User: A glutamine on a loop of proteasome subunit alpha sits among the side chains of a 77-residue minibinder. What does the site around it look like?

Target: MRPFASSRLSKGAKADLGIAKSEKVMAVGTQLPSGEMLVVATNRALYLQSSGERLRWDELSKAIWAEPILTLTLIDDLGQVIGGRAIELGRATDLPAAIYDRVTDSVIVSERADLGNGAGAMLVARRNSDADQIWWSVVFEAGLDPKDPALITRATKELSQLRASLGI

Starting binder: MNKDDVNFYTSPEPIKIKDGTEVALDVIVRVKNGKLKYAAALFTLDGAFLAVTDKNYEDYDVAIKAVIEKYEREFGV

Structure prediction before any mutation:
Amino acid sequence: MRPFASSRLSKGAKADLGIAKSEKVMAVGTQLPSGEMLVVATNRALYLQSSGERLRWDELSKAIWAEPILTLTLIDDLGQVIGGRAIELGRATDLPAAIYDRVTDSVIVSERADLGNGAGAMLVARRNSDADQIWWSVVFEAGLDPKDPALITRATKELSQLRASLGI
Amino acid sequence: MNKDDVNFYTSPEPIKIKDGTEVALDVIVRVKNGKLKYAAALFTLDGAFLAVTDKNYEDYDVAIKAVIEKYEREFGV
Repeated sequence: MRPFASSRLSKGAKADLGIAKSEKVMAVGTQLPSGEMLVVATNRALYLQSSGERLRWDELSKAIWAEPILTLTLIDDLGQVIGGRAIELGRATDLPAAIYDRVTDSVIVSERADLGNGAGAMLVARRNSDADQIWWSVVFEAGLDPKDPALITRATKELSQLRASLGI
Repeated sequence: MNKDDVNFYTSPEPIKIKDGTEVALDVIVRVKNGKLKYAAALFTLDGAFLAVTDKNYEDYDVAIKAVIEKYEREFGV
């Protein structure tokens, strides 16, 4: 066991942020303007010391790194966008890559459904890292009317079939 | 929030707002009790979050108008 690595966090800092002992710290960084507030990615969540927030990976649909700003899109457990965060990160960190990997890994299924007549949708499942629960959303291809009852009916049927075949 | 509910989205599409700025519009459709509810979000063309409606609306165009007005108000457009 190495006592000190660039992604390690002291036991005191883990406790202060509310990171469980069983949680694995994947990357650590700091947030500007102070440069002293921690941003910590674990196997379960992103912790923002400045706000006291804990964001599960499945509550994030997108993480965009445009140095030095990390932009996050927040979603509820049906995938509805509820907000965003813009975080200015301190120097020389693996944090953006770790966050991107964690958000990407929270998507456990992404499969195209053929809705007929050239129409399609992506059927997307995400895993809630705390509860070991899976939730689904549907993304219609560009140009489709998302309120079209026939498309909704077809996509709902395709989703039910996929869920049945996977058992989730 | 009902765990069996599913949201339906469009892929984000570019739109122009009143000052000519281009943003990406995403509409979220939720089906609940046989009724459609709508929310809308705006992103930069690169996909960075800008704004989202404060509530779900019963009318598609009203949700879109609401998010554009919210963005314009918040960013001084």

Reply: That glutamine is target Q80, which lies against the binder's sheet along with its neighbour V81. The binder's first strand pairs with the target's backbone at V138 and F140, close to a loop carrying P146 and K147 and a helix carrying I152. All structures and outcomes here come from computation, with nothing measured in an experiment. Each mutant is compared with the reference, the best design so far, which is initially the starting binder.

User: Binder Y9 hydrogen-bonds to the backbone of target L78, G79 and Q80, while binder F49, in a loop, covers target V81, G83 and G84. What do Y9→F and F49→P do?

Reply: They give a large predicted loss. F9 keeps the strand pairing but has no hydroxyl for the loop bonds, and P49 reaches only target G84. Either edit could be responsible.

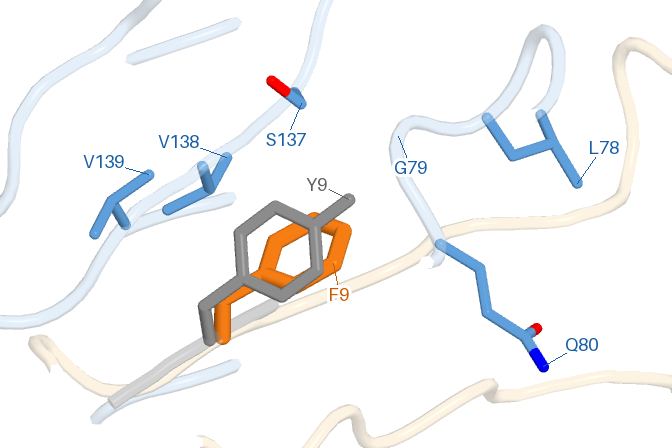
Y9→F beside target L78, G79, Q80 and V139, with the old side chain gray, the new one orange and target residues blue. Throughout, dashed lines are the polar contacts of just the one model drawn; the discussion ignores those that don't recur across predictions.

User: Binder V29, on the third strand, rests against target P146. How does V29→Y fare?

Reply: It comes out behind in the prediction. The tyrosine reaches target F140 and I152 and hydrogen-bonds to the P146 backbone, so the contacts alone don't explain the loss. Its bulk may be hard to accommodate.

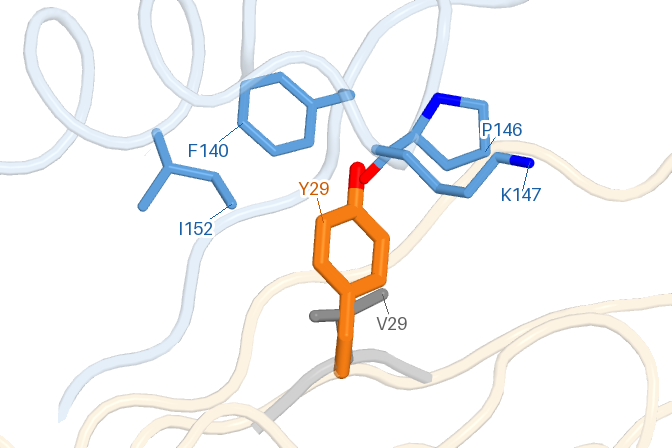
V29→Y with target F140, P146, K147 and I152.

User: What about I28→H, where the binder touches target Q80, with F49→K over target V81, G83 and G84?

Reply: The modelled interface deteriorates sharply, and the mutant has no reliable placement. A charged lysine may be a poor substitute for a ring lying over glycines, though the histidine could also contribute.

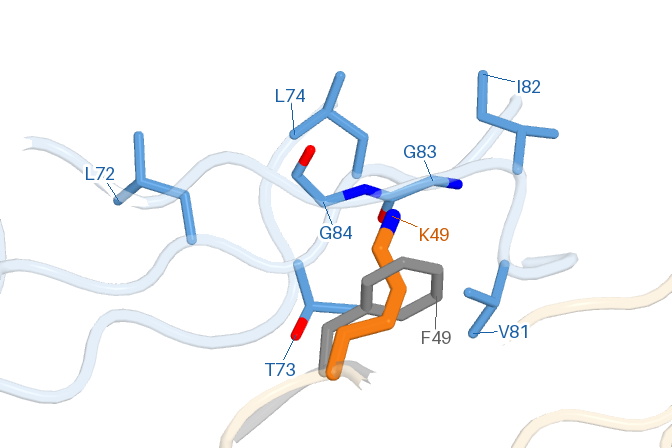
F49→K laid onto the reference pose, near target T73, V81, G83 and G84.

User: Binder R30 forms a salt bridge with target D76, leans on L78 and hydrogen-bonds to Q80. What happens with R30→F?

Reply: This edit is predicted to be very harmful, leaving the binder's position uncertain. Phenylalanine offers neither a charge nor side-chain hydrogen bonds, which this polar loop probably needs.

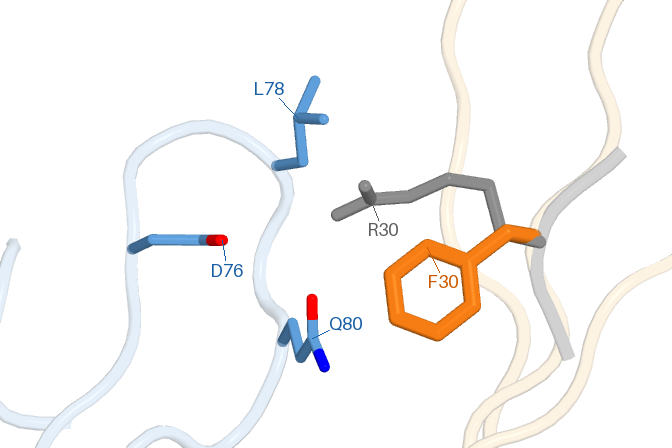
R30→F with target D76, L78 and Q80.

User: Binder Y38 lies against target K147, and binder G47 only grazes target K62, I64 and T73. What of Y38→F with G47→L?

Reply: The pair is predicted to be harmless, with no real advantage, so the starting binder remains the reference. F38 still meets target K147 and L47 rests on K62, suggesting that the tyrosine hydroxyl is dispensable and that the binder loop has room for a side chain.

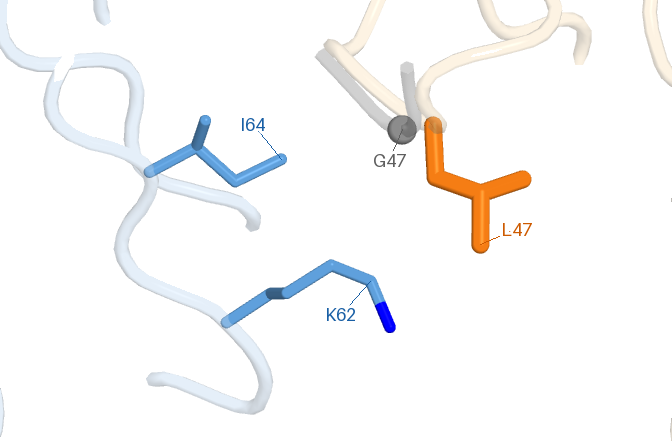
G47→L beside target K62 and I64.

User: On the pairing strand, binder F8 sits among target V138, F140 and I152. Does F8→Y change anything?

Reply: The prediction is about level, and the edit is not kept. Y8 retains those contacts, touches target A155 and hydrogen-bonds to T156. The new bond may only repay the cost of taking a hydroxyl out of water.

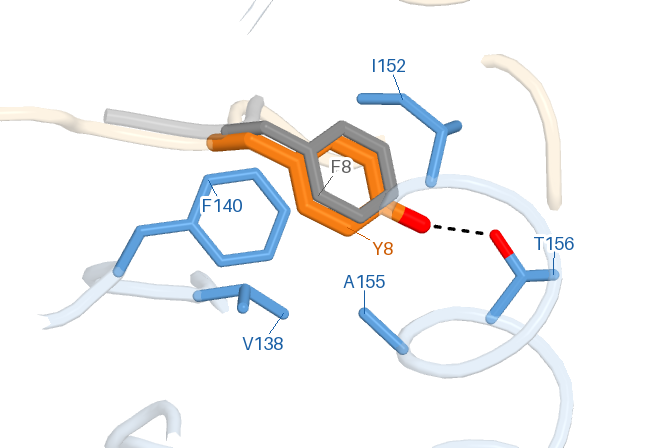
F8→Y among target V138, F140, I152, A155 and T156.

User: Binder D5 just brushes target L78, and binder Y38 contacts target K147. How do D5→E and Y38→W do together?

Reply: They bring a predicted gain, and this mutant becomes the reference. E5 settles against target L78, while W38 spans P146 and K147. Binder N7 also picks up target Q80, and binder V29 eases off P146. Longer reach and a broader ring both plausibly help, but their shares can't be separated.

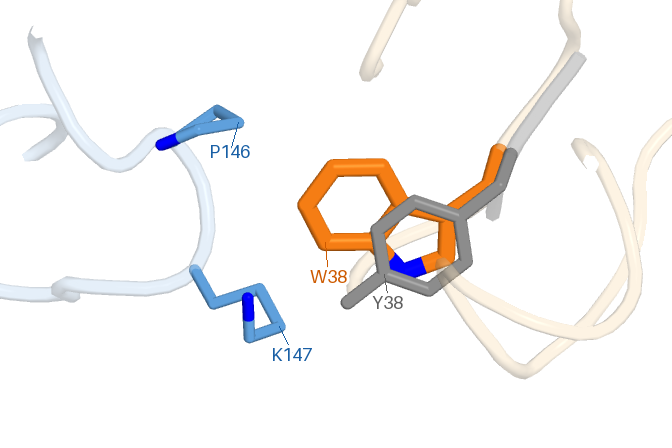
Y38→W against target P146 and K147.

User: Binder F43 touches target K62 and T73, near where F49 covers target V81 and the glycines. What follows from F43→Y with F49→I?

Reply: The mutant falls far behind in the prediction, with no dependable docking. A branched isoleucine may fit the flat patch poorly, or the added hydroxyl may lack a partner.

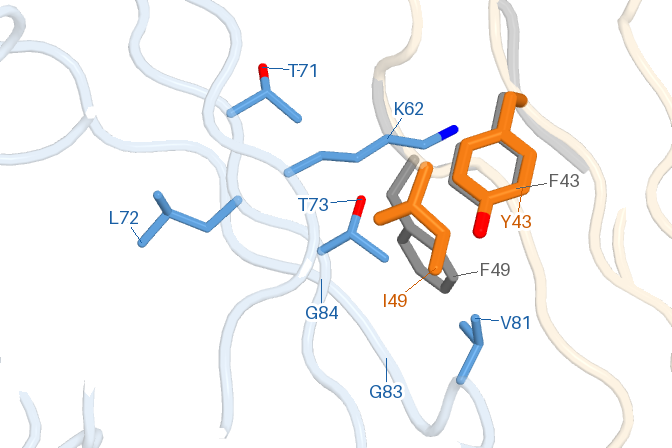
F49→I and F43→Y laid onto the reference pose, with target K62, T73, V81, G83 and G84.

User: Binder N7 hydrogen-bonds to the backbone of target L78, and binder R30 to target Q80. And if the edits are N7→E and R30→A?

Reply: The predicted loss is large, and no trustworthy arrangement of the chains emerges. Adding an acid and removing a base near target D76 probably makes the charges less compatible, besides putting those hydrogen bonds at risk.

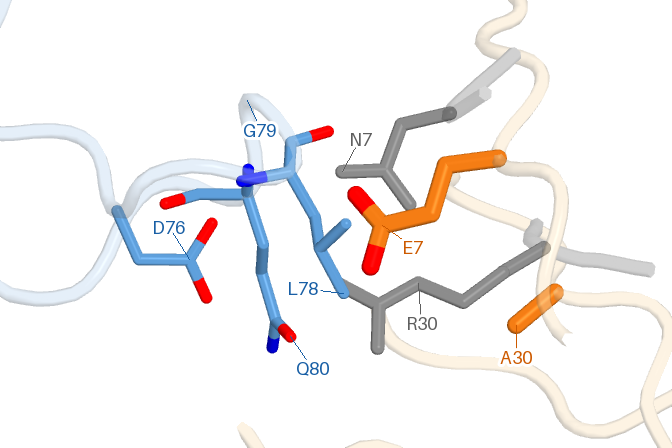
N7→E and R30→A near target D76, L78, G79 and Q80.

User: Binder L36, on the fourth strand, meets target I152. What about L36→V, together with F49→S at the target's V81 and glycine patch?

Reply: The combination is predicted to be severely harmful, and the binder cannot be placed with confidence. Both edits shrink hydrophobic side chains, which likely removes packing on both sides of the site.

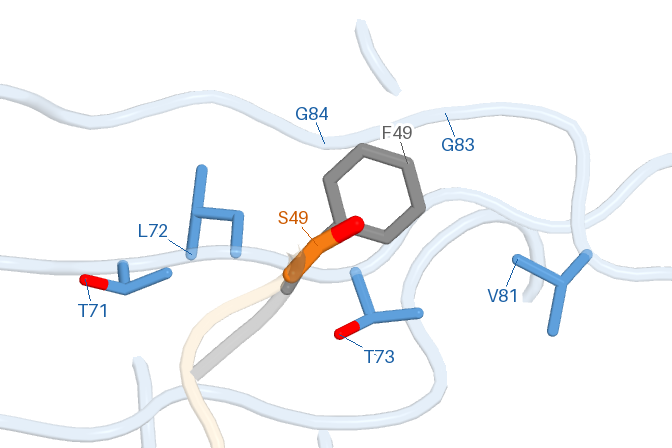
F49→S laid onto the reference pose, near target T73, V81, G83 and G84.

User: Binder K3 has no lasting target contact. How does K3→Q fare with F49→N on that same patch?

Reply: The modelled interface deteriorates greatly. Q3 only skims target R163, N49 retains just G83, and binder A48 loses target T71. The missing ring seems the likelier cause, although the edits come as a pair.

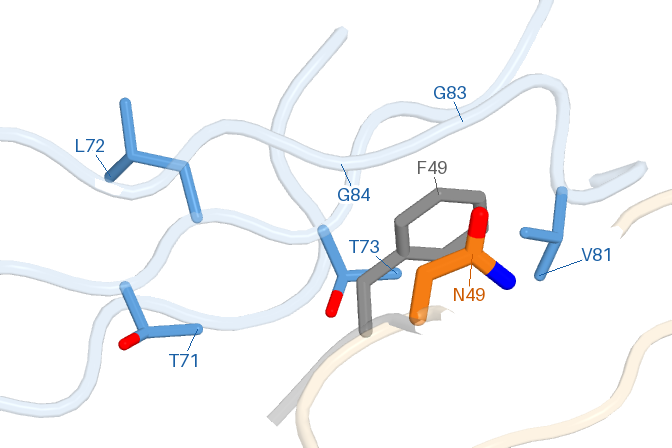
F49→N with target T71, V81, G83 and G84.

User: Binder M1 makes no steady contact, while binder F8 touches target V138, F140, I152 and A155. What do M1→N and F8→I give?

Reply: This mutant comes out ahead in the prediction, and both edits join the reference. N1 stays free of the target, I8 keeps V138, F140 and I152, and binder A39 now touches target Q80. Isoleucine favors strand geometry and may steady the pairing, though a contribution from N1 can't be excluded.

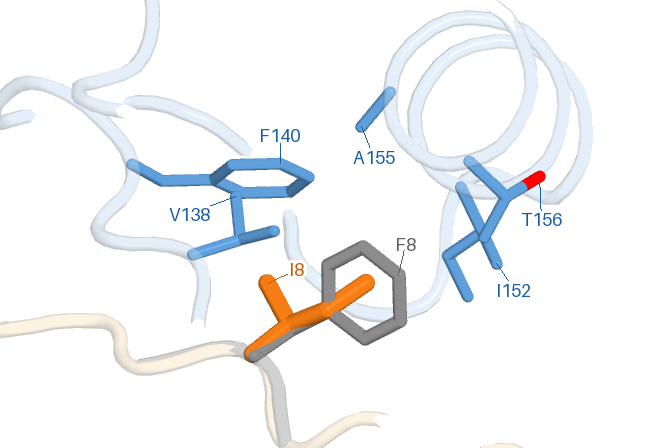
F8→I among target V138, F140, I152 and A155.

User: In this reference, binder I28 scarcely reaches target Q80. What is the effect of I28→S?

Reply: The modelled interface improves, so S28 is carried forward. Serine fits against target Q80 and binder F43 gains target V81, although binder Y9 loses G79 and binder V6 loses S137. A smaller side chain may let the target loop settle more comfortably on the sheet.

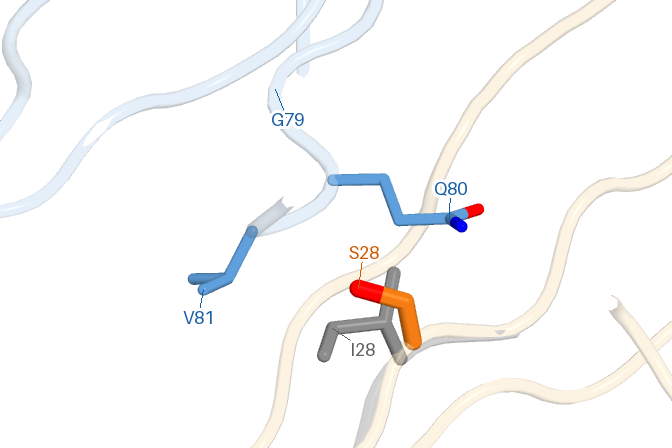
I28→S beside target G79, Q80 and V81.

User: Binder V29 now has only a glancing contact with target P146. How about V29→M?

Reply: It produces a large predicted loss. M29 reaches target I152, but binder V31 loses that residue and binder S28 loses target Q80, even as binder Y9 regains hydrogen bonds to the loop. Since tyrosine also fares poorly here, larger side chains probably disturb how the sheet is seated.

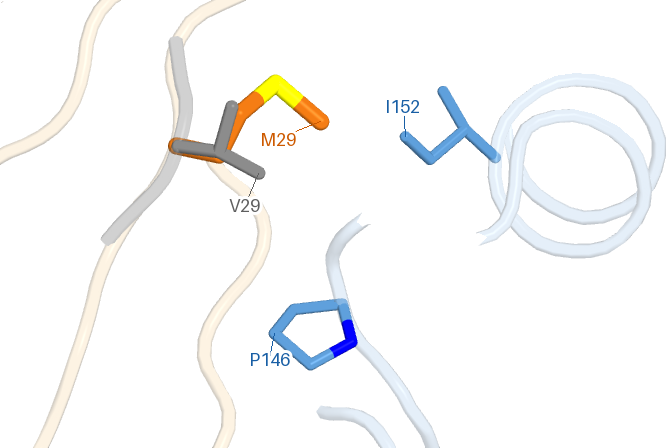
V29→M with target P146 and I152.

User: Binder T10 lies against target F140 and P146, and binder S28 against target Q80. Where do T10→I and S28→Q leave the design?

Reply: Behind the reference in the prediction. I10 keeps the same partners, Q28 adds a hydrogen bond to the target V81 backbone, and binder S11 bonds to target F140, while binder A39 loses Q80. These contacts don't readily explain the result, though renewed bulk at position 28 may matter.

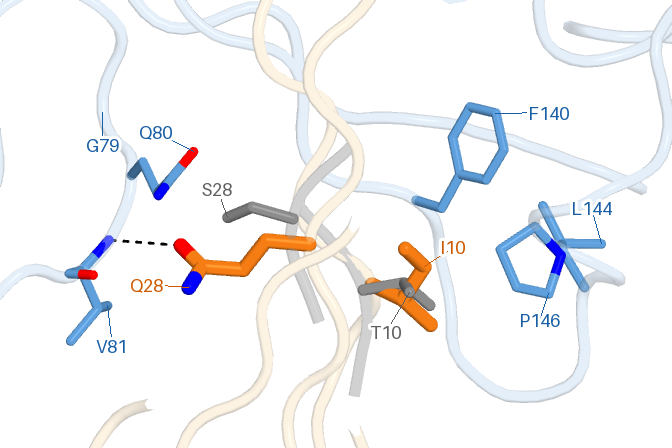
S28→Q and T10→I with target Q80, V81, F140 and P146.

User: With binder L36 on target I152, and F49 on target V81, G83 and G84, what do L36→F and F49→T do?

Reply: They are predicted to be harmful. F36 keeps target I152, and T49 keeps the glycines but misses V81. Binder G47 and A48 also lose target K62 and T71 respectively, suggesting that the binder loop shifts without its ring, though F36 may share the responsibility.

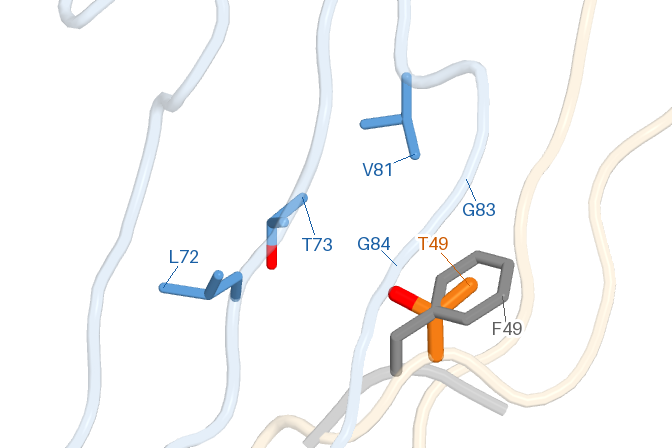
F49→T near target T73, V81, G83 and G84.

User: Binder V6 touches target L159, and binder Y9 now lies on target V81 and V139. What about V6→L with Y9→F?

Reply: The result is a predicted loss. L6 extends to target V138 and T156, and F9 keeps the strand pairing while trading V81 for G79. However, binder N7 loses its hydrogen bond to target L78, and binder S28 parts from Q80. A poorer fit at that loop may outweigh the extra packing, with neither edit singled out.

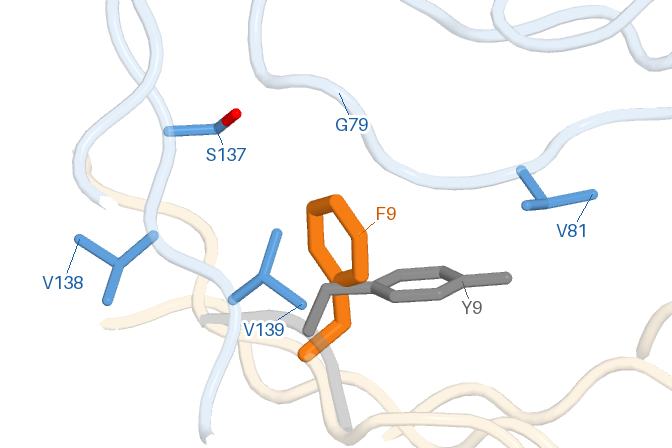
Y9→F with target G79, V81, V138 and V139.

User: Which design ranks highest overall?

Reply: The one carrying M1→N, D5→E, F8→I, I28→S and Y38→W. It comes out far ahead of the starting binder in the prediction, with a confidently modelled interface.

Its sequence: NNKDEVNIYTSPEPIKIKDGTEVALDVSVRVKNGKLKWAAALFTLDGAFLAVTDKNYEDYDVAIKAVIEKYEREFGV

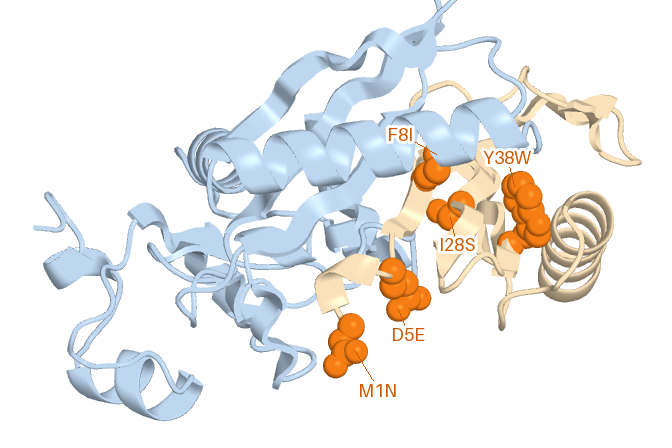
The whole complex, with the target pale blue, the binder pale orange and side chains that differ from the start as orange spheres.

User: What does this target want from a binder?

Reply: The predictions favor a binder strand, positions 7 to 9, paired with the backbone of target V138 and F140. Position 8 needs a hydrophobic side chain facing those residues and I152. Aromatic rings are tolerated there, and the best design has isoleucine. Nearby, it places leucine 36 against target I152 and a broad ring at 38 across target P146 and K147.

At the target's Q80 loop, they favor arginine at binder position 30, able to reach target D76 and Q80, and a small serine at 28. Keeping binder N7 and Y9 also looks prudent, though neither is changed alone. Over target V81, G83 and G84 they favor phenylalanine at 49: every mutant replacing it falls behind, albeit always with a second edit.

The predictions argue against removing that ring or the arginine, and against enlarging binder V29. Extra contacts alone are a poor guide, since several mutants add packing or hydrogen bonds without any predicted gain.